# Editing an antibody against a Klebsiella winged helix-turn-helix protein

The starting design is an antibody Fv modelled against several helices and a short loop of a winged helix-turn-helix domain-containing protein from Klebsiella. Every structure here is computed, and every binding outcome is inferred from those structures rather than measured.

Target: SIKNNWLSNFTLYKFDAIIKRANLNREEYTMSVPTYDNFIEPVLRVLQQSPTGVAAKEVYEGAANLLHLDDSQRNELIPSGQPVYKNRAGWAHDRLKRAGLSQSLSRGKWCLTEAGFNWLKQHPFPLSKAQVDHLAFDFINVRLTTPTDAVVLDDDGASNHADDLPPPIRLRTG

Starting design: VH: QVQLQESGPGLVKPSQTLSLTCSFSGFSLSEALVRVGWIRQPSGKGLEWLAHISTLGEKAYNPSLKSRLTISKDTSKNQVSLKITSVTAADTAVYFCAHVDGENPSRSYWGQGTLVTVSS VL: DIQMTQSTSSLSASVGDRVTITCRASQSIIEYLNWYQQKPGKAVKLLIYYADNLQSGVPSRFSGSGSGTDYTLTISSLQQEDFATYFCQQNFDYPFTFGQGTKLEIK

Folding the sequences together gives this model.
């Protein structure tokens, strides 16, 4: 099952108890970057605000802002050297494309499809866990037919959280 | 609560540069998907969107005025500024700043507006 | 630029009437349409966003509808405080243009 990582508030609560015992500086304890299913709604929110399209880099940064990622989280890398948060935003977008809600207009420029706009009209934010899980996991086997839909690759899936499902995704621009 | 207040010169001579500042409280341009923009309304006429700037630093301008417009932000002061160069009488209007966030449900708040008159 | 047309510039109605105000876009804006209320000497207020969503604090007598190029704002039972000018605006593509406005006068 997929655990809820929406701002890691419960993770912070556990860490706060540990920090009291160890008397550690709060900047020394870390929260991991949420798994890609937690990027589904943030990516959708950025895409909805920009209906004519938005650069993938701006989607990465907008999603990170919506998840309140700190500098430590933004600098965490997968073994290939890519920031984890960009990799997970890319996986979320891949799933949204397979669900038919998003598309790549050109290299590194993302946009909701008409179906994506209509879906969001019928499913206002915040999305339920069931809705997020549906988008994140139920379309994994849907084939993408456009080479320009290539996104960030995570060839080293062992470095991701156990909940990630890694079909290969390539980042064309980094 | 979210509040925005425009300040400007009141009177500007033709050919000069018009400078406007939006000071705001109740939100920050470090918030996720906030945009602050400028809209103007000449007396007895409709509304014209001029520009906006986002938390990510993205700027957009009305193409009909783009060569004369500059928008900037100062996040530490909670301010957004607009400059309009080479003003004419056609630039006489009430100037509003407005906040729009990207939440759903969305929120939008406008300032009270400031009158700028371009006259010799 | 996307042109927004409010074909009626002025409309008179009585308290209690149902009022509709229309707005047409020069191309499909896929419900990226806002409605604003402007009263003399007061700040402009957002009423409706994404064509049919009510802004927080706006009375339920206001509603929006429409799709594609044709949109409407409805006031189900007009009140004295609803005397104002109403503007539509598209936020689909730059520049985010407004309609010319419809002034609602209460008899």
């Amino acid at each position: 099952s997929i655990k809820n990582n929406w701002l890691s508030n419960f993770t912070l609560y556990k860490f706060d108890a540990i920090i009291k015992r160890a008397n550690l500086n709060r900047e020394e304890y870390t929260m991991s970057v949420p798994t890609y299913d937690n990027f589904i709604e943030p990516v959708l929110r950025v895409l909805q605000q920009s209906p004519t399209g938005v650069a993938a880099k701006e989607v990465y940064e907008g999603a990170a802002n919506l998840l309140h990622l700190d500098d430590s989280q933004r600098n965490e890398l997968i073994p290939s050297g890519q920031p984890v948060y960009k990799n997970r935003a890319g996986w979320a977008h891949d799933r949204l494309k397979r669900a038919g809600l998003s598309q790549s207009l050109s290299r590194g420029k993302w946009c909701l499809t008409e179906a994506g706009f209509n879906w969001l009209k019928q499913h206002p934010f915040p999305l339920s866990k069931a809705q997020v899980d549906h988008l994140a996991f139920d379309f994994i086997n849907v084939r993408l037919t456009t080479p320009t839909d290539a996104v960030v690759l995570d060839d080293d899936g062992a470095s991701n959280h156990a909940d990630d499902l890694p079909p290969p995704i390539r980042l064309r621009t980094g | 609560q979210v509040q925005l207040q425009e300040s400007g010169p009141g009177l500007v001579k033709p050919s000069q540069t018009l400078s406007l500042t939006c000071s705001f409280s109740g939100f920050s341009l470090s918030e996720a998907l906030v945009r602050v923009g400028w809209i103007r309304q000449p007396s007895g006429k409709g509304l014209e969107w001029l520009a906006h700037i986002s938390t990510l630093g993205e700027k957009a301008y009305n193409p009909s005025l783009k060569s004369r417009l500059t928008i900037s932000k100062d996040t530490s002061k909670n301010q957004v500024s607009l400059k309009i160069t080479s003003v004419t009488a056609a630039d006489t209007a009430v100037y509003f700043c407005a906040h729009v966030d990207g939440e759903n449900p969305s929120r939008s708040y406008w300032g009270q507006g400031t009158l700028v008159t371009v006259s010799s | 630029d996307i042109q927004m047309t409010q074909s009626t510039s002025s409309l008179s109605a009585s308290v209690g009437d149902r009022v509709t105000i229309t707005c047409r876009a020069s191309q499909s804006i896929i419900e990226y349409l806002n409605w604003y209320q402007q009263k003399p000497g007061k700040a402009v207020k957002l009423l409706i966003y994404y064509a049919d969503n009510l802004q927080s604090g706006v009375p339920s007598r206001f509603s929006g509808s429409g799709s594609g190029t044709d949109y409407t704002l409805t006031i189900s039972s007009l009140q004295q405080e609803d005397f104002a000018t109403y503007f539509c605006q598209q936020n689909f593509d730059y520049p985010f243009t407004f309609g010319q406005g419809t002034k609602l006068e209460i008899k």

Numbering is sequential along each chain. The heavy chain rests on the target helices carrying R45, V46, Q49, E58, E61 and L66. The light chain covers target Q48, loop residues P51 and T52, and a helix bearing F117 and K121. Each round edits the best design so far, called the parent.

## Round 1: heavy-chain R35S

Heavy-chain R35, in CDR-H1, lies against target Q49. Which way does a change to serine shift predicted affinity?

Result: Sharply downward. The variant has no reliable modelled pose, perhaps because serine lacks arginine's reach and positive charge. R35 stays.

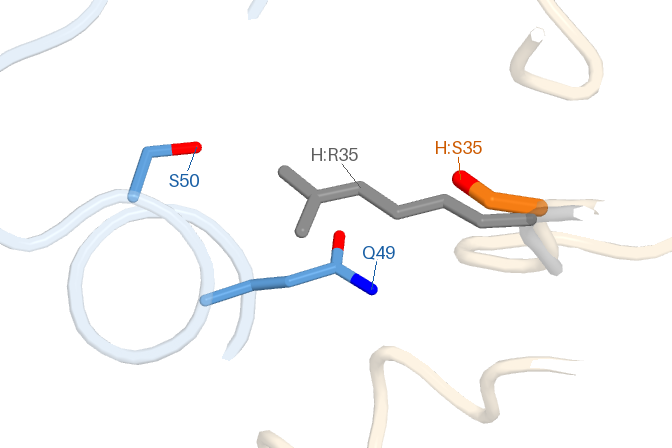
Heavy-chain R35S on the parent's pose near target Q49 and S50, with the old side chain gray, the new one orange and target residues blue. Each close-up shows one of several predicted models, with close polar atoms joined by dashes; the text goes by what most predictions agree on, which may be fewer bonds.

## Round 2: heavy-chain L56H

Heavy-chain L56, in CDR-H2, touches target E61. Is the histidine variant a tighter or looser binder than the parent?

Result: Neither; predicted affinity is about the same. Histidine also meets E61, suggesting either side chain can supply this contact, though light-chain Y50 stops resting on target Q48. L56 stays.

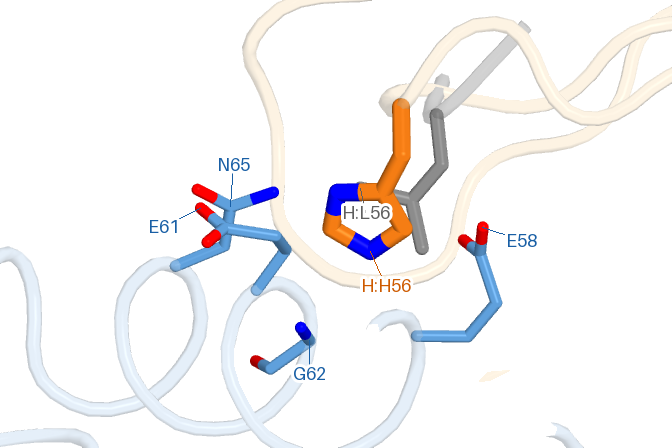
Heavy-chain L56H beside target E58, E61, G62 and N65.

## Round 3: light-chain Y32I

Light-chain Y32, in CDR-L1, hydrogen-bonds to the target's Q48 backbone and nestles against P51 and F117. Does binding survive isoleucine intact?

Result: No, predicted binding weakens greatly, and no dependable pose emerges. Isoleucine has neither the flat ring nor the hydroxyl that probably secures this spot. Y32 stays.

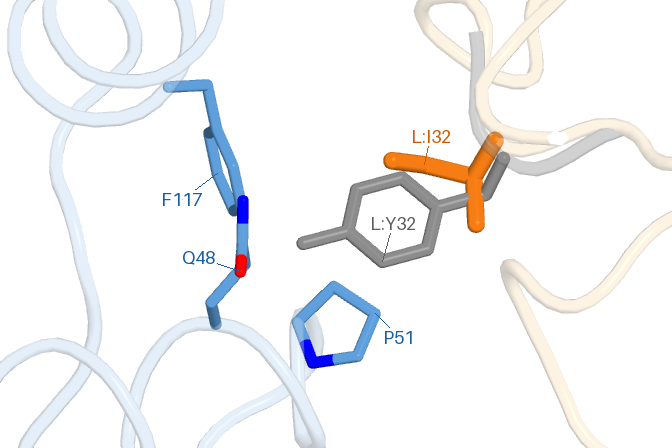
Light-chain Y32I on the parent's pose, with target Q48, P51 and F117.

## Round 4: light-chain N91S

Light-chain N91, in CDR-L3, only grazes target P51. Is serine likely to make the antibody stickier?

Result: No, it is predicted to be far less sticky, with no trustworthy pose. So faint a contact does not explain the loss; asparagine may help shape its own loop. N91 stays.

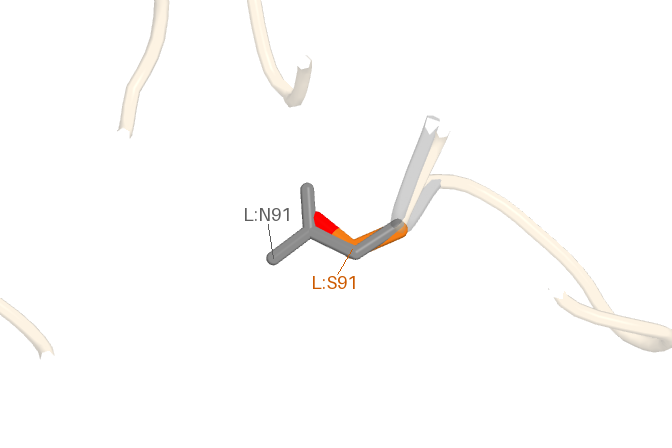
A close-up of light-chain N91S.

## Round 5: light-chain Y32E

Glutamate now replaces light-chain Y32, which contacts target Q48, P51 and F117. In which direction does affinity move?

Result: Steeply downward in the prediction, leaving the pose uncertain. With both a greasy and a charged replacement faring poorly, the site seems to need tyrosine's particular shape and chemistry. Y32 stays.

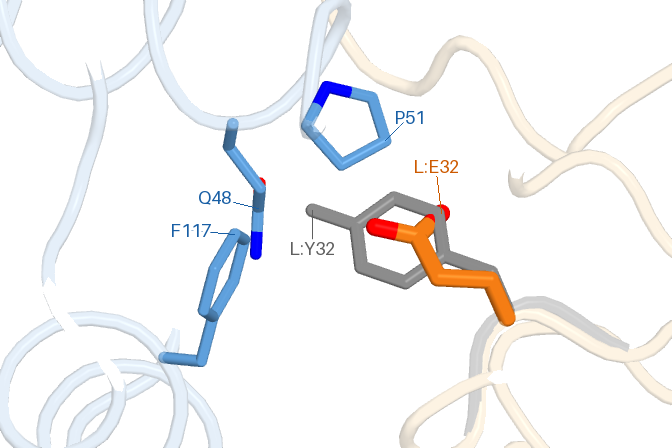
Light-chain Y32E on the parent's pose, with target Q48, P51 and F117.

## Round 6: heavy-chain T55W

Heavy-chain T55, in CDR-H2, just brushes target N65. Does tryptophan give a tighter or looser binder?

Result: Tighter, by prediction. W55 lies across target E61 and G62. The pose shifts, separating heavy-chain L33 from target L66 and heavy-chain E58 from the like-charged target E58.

Glycine leaves an open patch on a helix, and a broad ring plausibly covers it better than threonine can. Reduced charge repulsion may also help. T55W joins the parent.

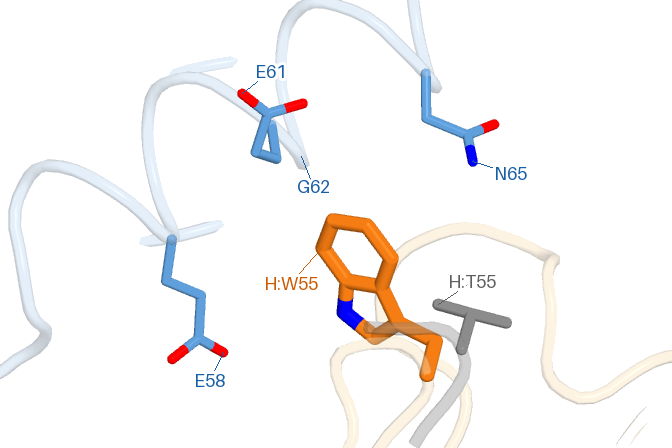
Heavy-chain T55W beside target E58, E61, G62 and N65.

## Round 7: heavy-chain W55P

Heavy-chain W55 covers target E61 and G62. Does binding come through a change to proline intact?

Result: No, it is predicted to weaken. The antibody adopts a different pose, with P55 against target F137 and I140. Proline offers less surface and constrains the backbone, and either could unsettle the earlier fit. W55 stays.

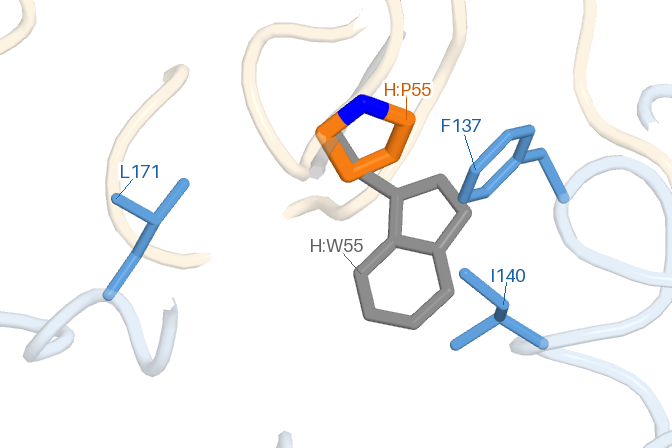
Heavy-chain W55P, with the parent overlaid on the variant's pose, near target F137, I140 and L171.

## Round 8: light-chain I30L

Light-chain I30, in CDR-L1, leans on target F117. Is leucine likely to add stickiness?

Result: No, predicted binding is essentially unchanged. Leucine also reaches F117, which appears to accept either hydrophobic shape. I30 stays.

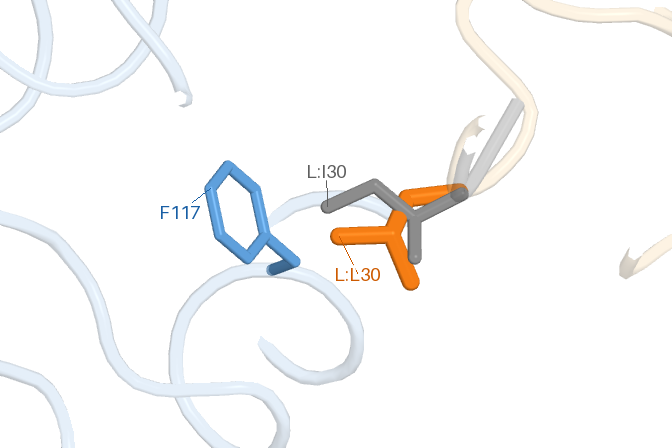
Light-chain I30L beside target F117.

## Round 9: light-chain D93L

Light-chain D93, in CDR-L3, sits against target T52. Which way does leucine push affinity?

Result: Far downward, as computed, with no convincing pose. The contact alone does not explain the size of the drop, but a small polar residue may suit this loop better than a bulkier hydrophobic one. D93 stays.

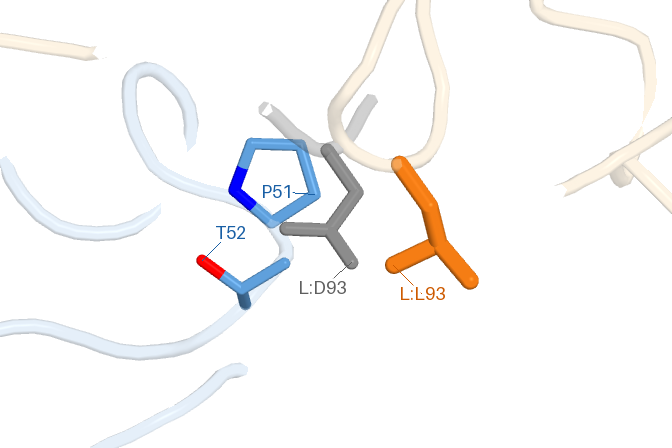
Light-chain D93L beside target P51 and T52.

## Round 10: light-chain E31Y

Light-chain E31, in CDR-L1, forms a salt bridge with target K121. Is the tyrosine variant tighter or looser than the parent?

Result: Tighter, in the model. Y31 rests against target N118 and K121 and hydrogen-bonds to N118. Its ring probably covers enough of the helix to outweigh the lost salt bridge.

Contacts also rearrange around target Q49. Heavy-chain R35 trades packing for a hydrogen bond to the Q49 backbone, while heavy-chain G102 gains a backbone hydrogen bond and heavy-chain L33 loses one. Heavy-chain E58 again approaches target E58. E31Y joins the parent.

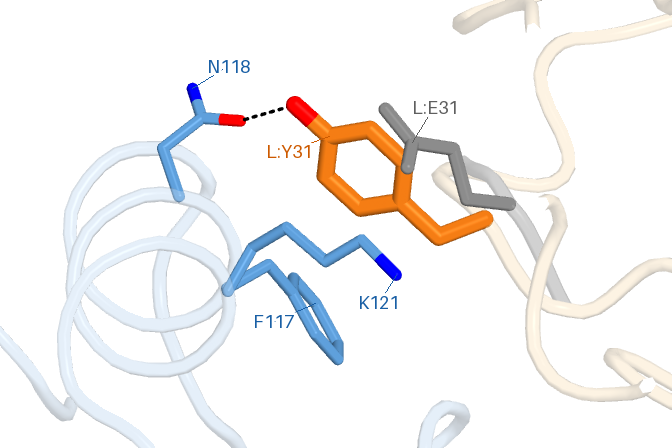
Light-chain E31Y beside target F117, N118 and K121.

## Round 11: heavy-chain G102N

Heavy-chain G102, in CDR-H3, hydrogen-bonds through its backbone to target Q49. Does binding survive asparagine intact?

Result: No, predicted binding weakens. N102 scarcely reaches Q49, and although heavy-chain L33 and R35 regain their earlier contacts there, light-chain I30 and Y31 lose packing against target E114 and N118, respectively. Glycine may allow a close backbone approach that a side chain hinders. G102 stays.

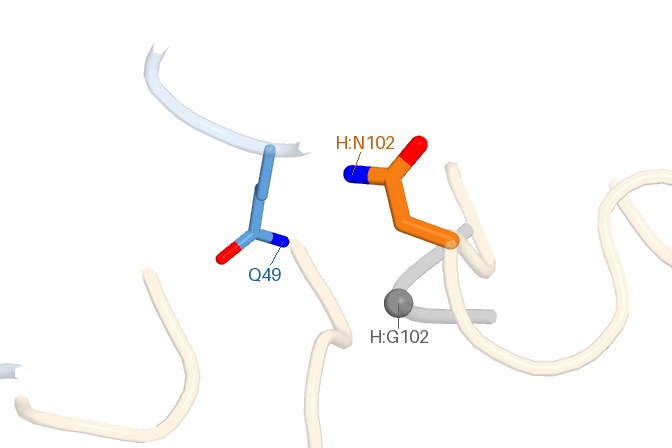
Heavy-chain G102N beside target Q49.

## Round 12: heavy-chain E58H

Heavy-chain E58, in CDR-H2, sits near another negative charge, target E58. Is histidine likely to make the antibody stickier?

Result: No, expected affinity is about the same. Histidine touches and hydrogen-bonds to the target glutamate, but the friendlier pairing brings no clear gain, possibly because water competes for it. The parent keeps its glutamate.

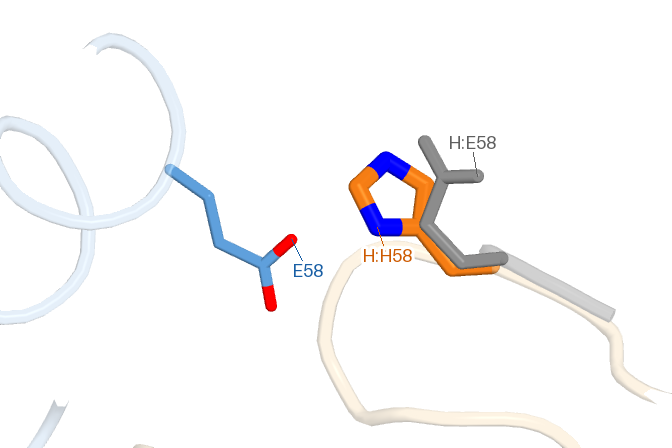
Heavy-chain E58H beside target E58.

## Round 13: light-chain Y31L

Light-chain Y31 contacts target K121 and hydrogen-bonds to N118. In which direction does leucine shift affinity?

Result: Downward; predicted affinity drops. Leucine keeps K121 but loses N118. Light-chain Y50 also lets go of target K121, and light-chain I30 of target E114, suggesting that the ring helps seat its neighbours. Y31 stays.

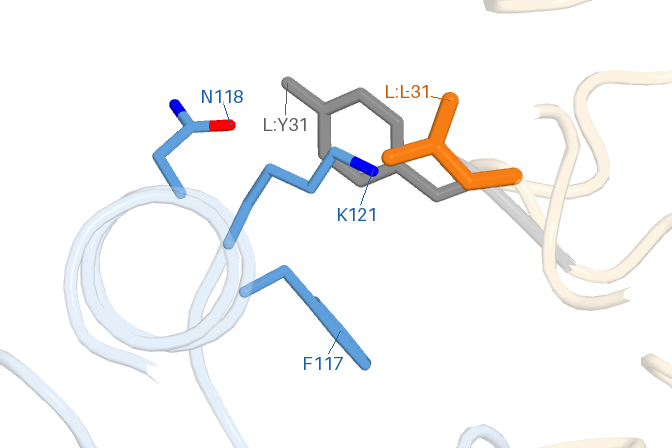
Light-chain Y31L beside target F117, N118 and K121.

## Round 14: heavy-chain R35D

Heavy-chain R35 now hydrogen-bonds to target S50 and the Q49 backbone. Does aspartate make binding tighter or looser?

Result: Much looser, by prediction. D35 makes no lasting target contact, and the pose shifts. New contacts form elsewhere, but heavy-chain A32 leaves target N65 and L66, and heavy-chain L33 leaves target V46. As with serine, the likely problem is losing a long, positively charged hydrogen-bond donor. R35 stays.

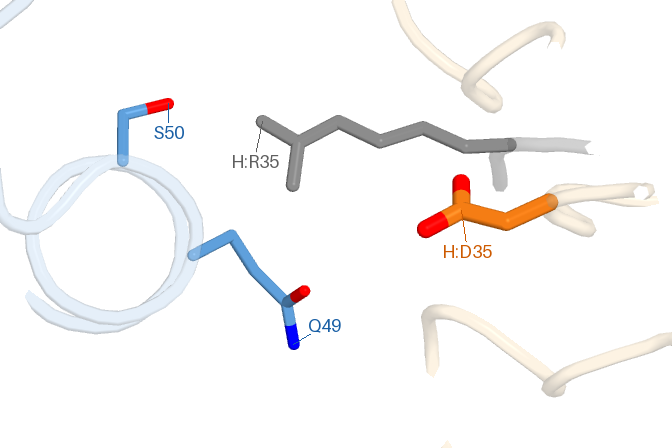
Heavy-chain R35D with target Q49 and S50.

## Round 15: light-chain Y31F

Light-chain Y31 lies against target N118 and K121, hydrogen-bonding to the former. Does binding survive phenylalanine, which lacks the hydroxyl?

Result: Yes, predicted binding is roughly intact. F31 keeps only the K121 contact, just as leucine did, yet holds level with the parent. The aromatic ring therefore seems more important than the hydrogen bond. Y31 stays.

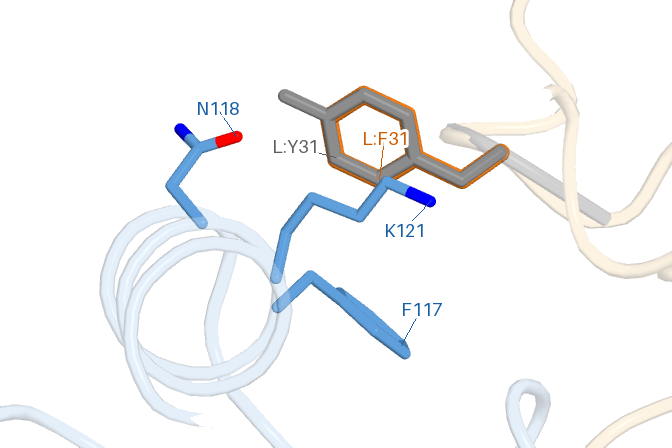
Light-chain Y31F, with the parent overlaid on the variant's pose, near target F117, N118 and K121.

## Round 16: heavy-chain N104S

Heavy-chain N104, in CDR-H3, makes glancing contact with target Q49. Is serine likely to be stickier?

Result: No, computed affinity hardly moves. S104 gains a backbone hydrogen bond to Q49, which may simply replace one with water. N104 stays.

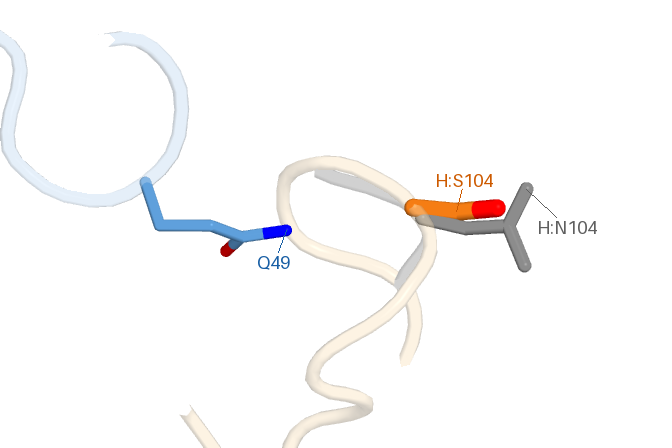
Heavy-chain N104S beside target Q49.

## The final design: heavy-chain T55W and light-chain E31Y

The best design in the series carries these two edits and is predicted to bind far better than the start, with a confidently modelled interface.

Final design: VH: QVQLQESGPGLVKPSQTLSLTCSFSGFSLSEALVRVGWIRQPSGKGLEWLAHISWLGEKAYNPSLKSRLTISKDTSKNQVSLKITSVTAADTAVYFCAHVDGENPSRSYWGQGTLVTVSS VL: DIQMTQSTSSLSASVGDRVTITCRASQSIIYYLNWYQQKPGKAVKLLIYYADNLQSGVPSRFSGSGSGTDYTLTISSLQQEDFATYFCQQNFDYPFTFGQGTKLEIK

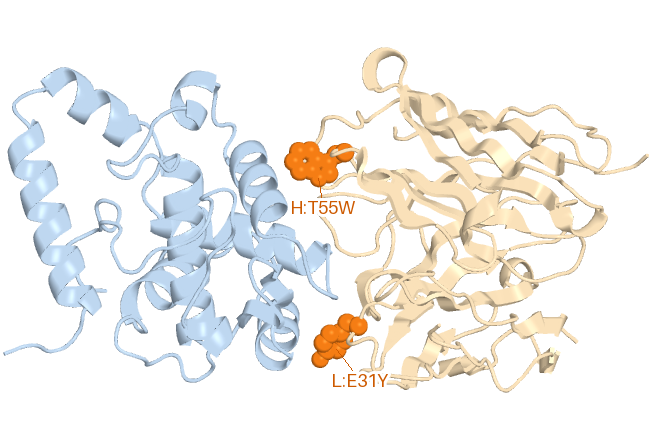
The final complex, with the target pale blue, the antibody pale orange, and heavy-chain W55 and light-chain Y31 as orange spheres.

## What this target wants

Around target Q48 to T52, the predictions favor a long, positive arginine at heavy-chain 35, glycine at heavy-chain 102, and tyrosine at light-chain 32, which also reaches target F117. They also favor keeping the polar light-chain N91 and D93, for reasons the contacts leave unclear.

On the flanking helices, they favor aromatic rings: tryptophan at heavy-chain 55 over target E61, G62 and N65, and tyrosine or phenylalanine at light-chain 31 against target K121. Heavy-chain 56, 58 and 104 and light-chain 30 tolerate the replacements tried.

The predictions argue against shortening heavy-chain R35, replacing those aromatic residues with nonaromatic ones, crowding heavy-chain 102 or putting leucine at light-chain 93. An extra hydrogen bond alone is no assurance of better predicted binding.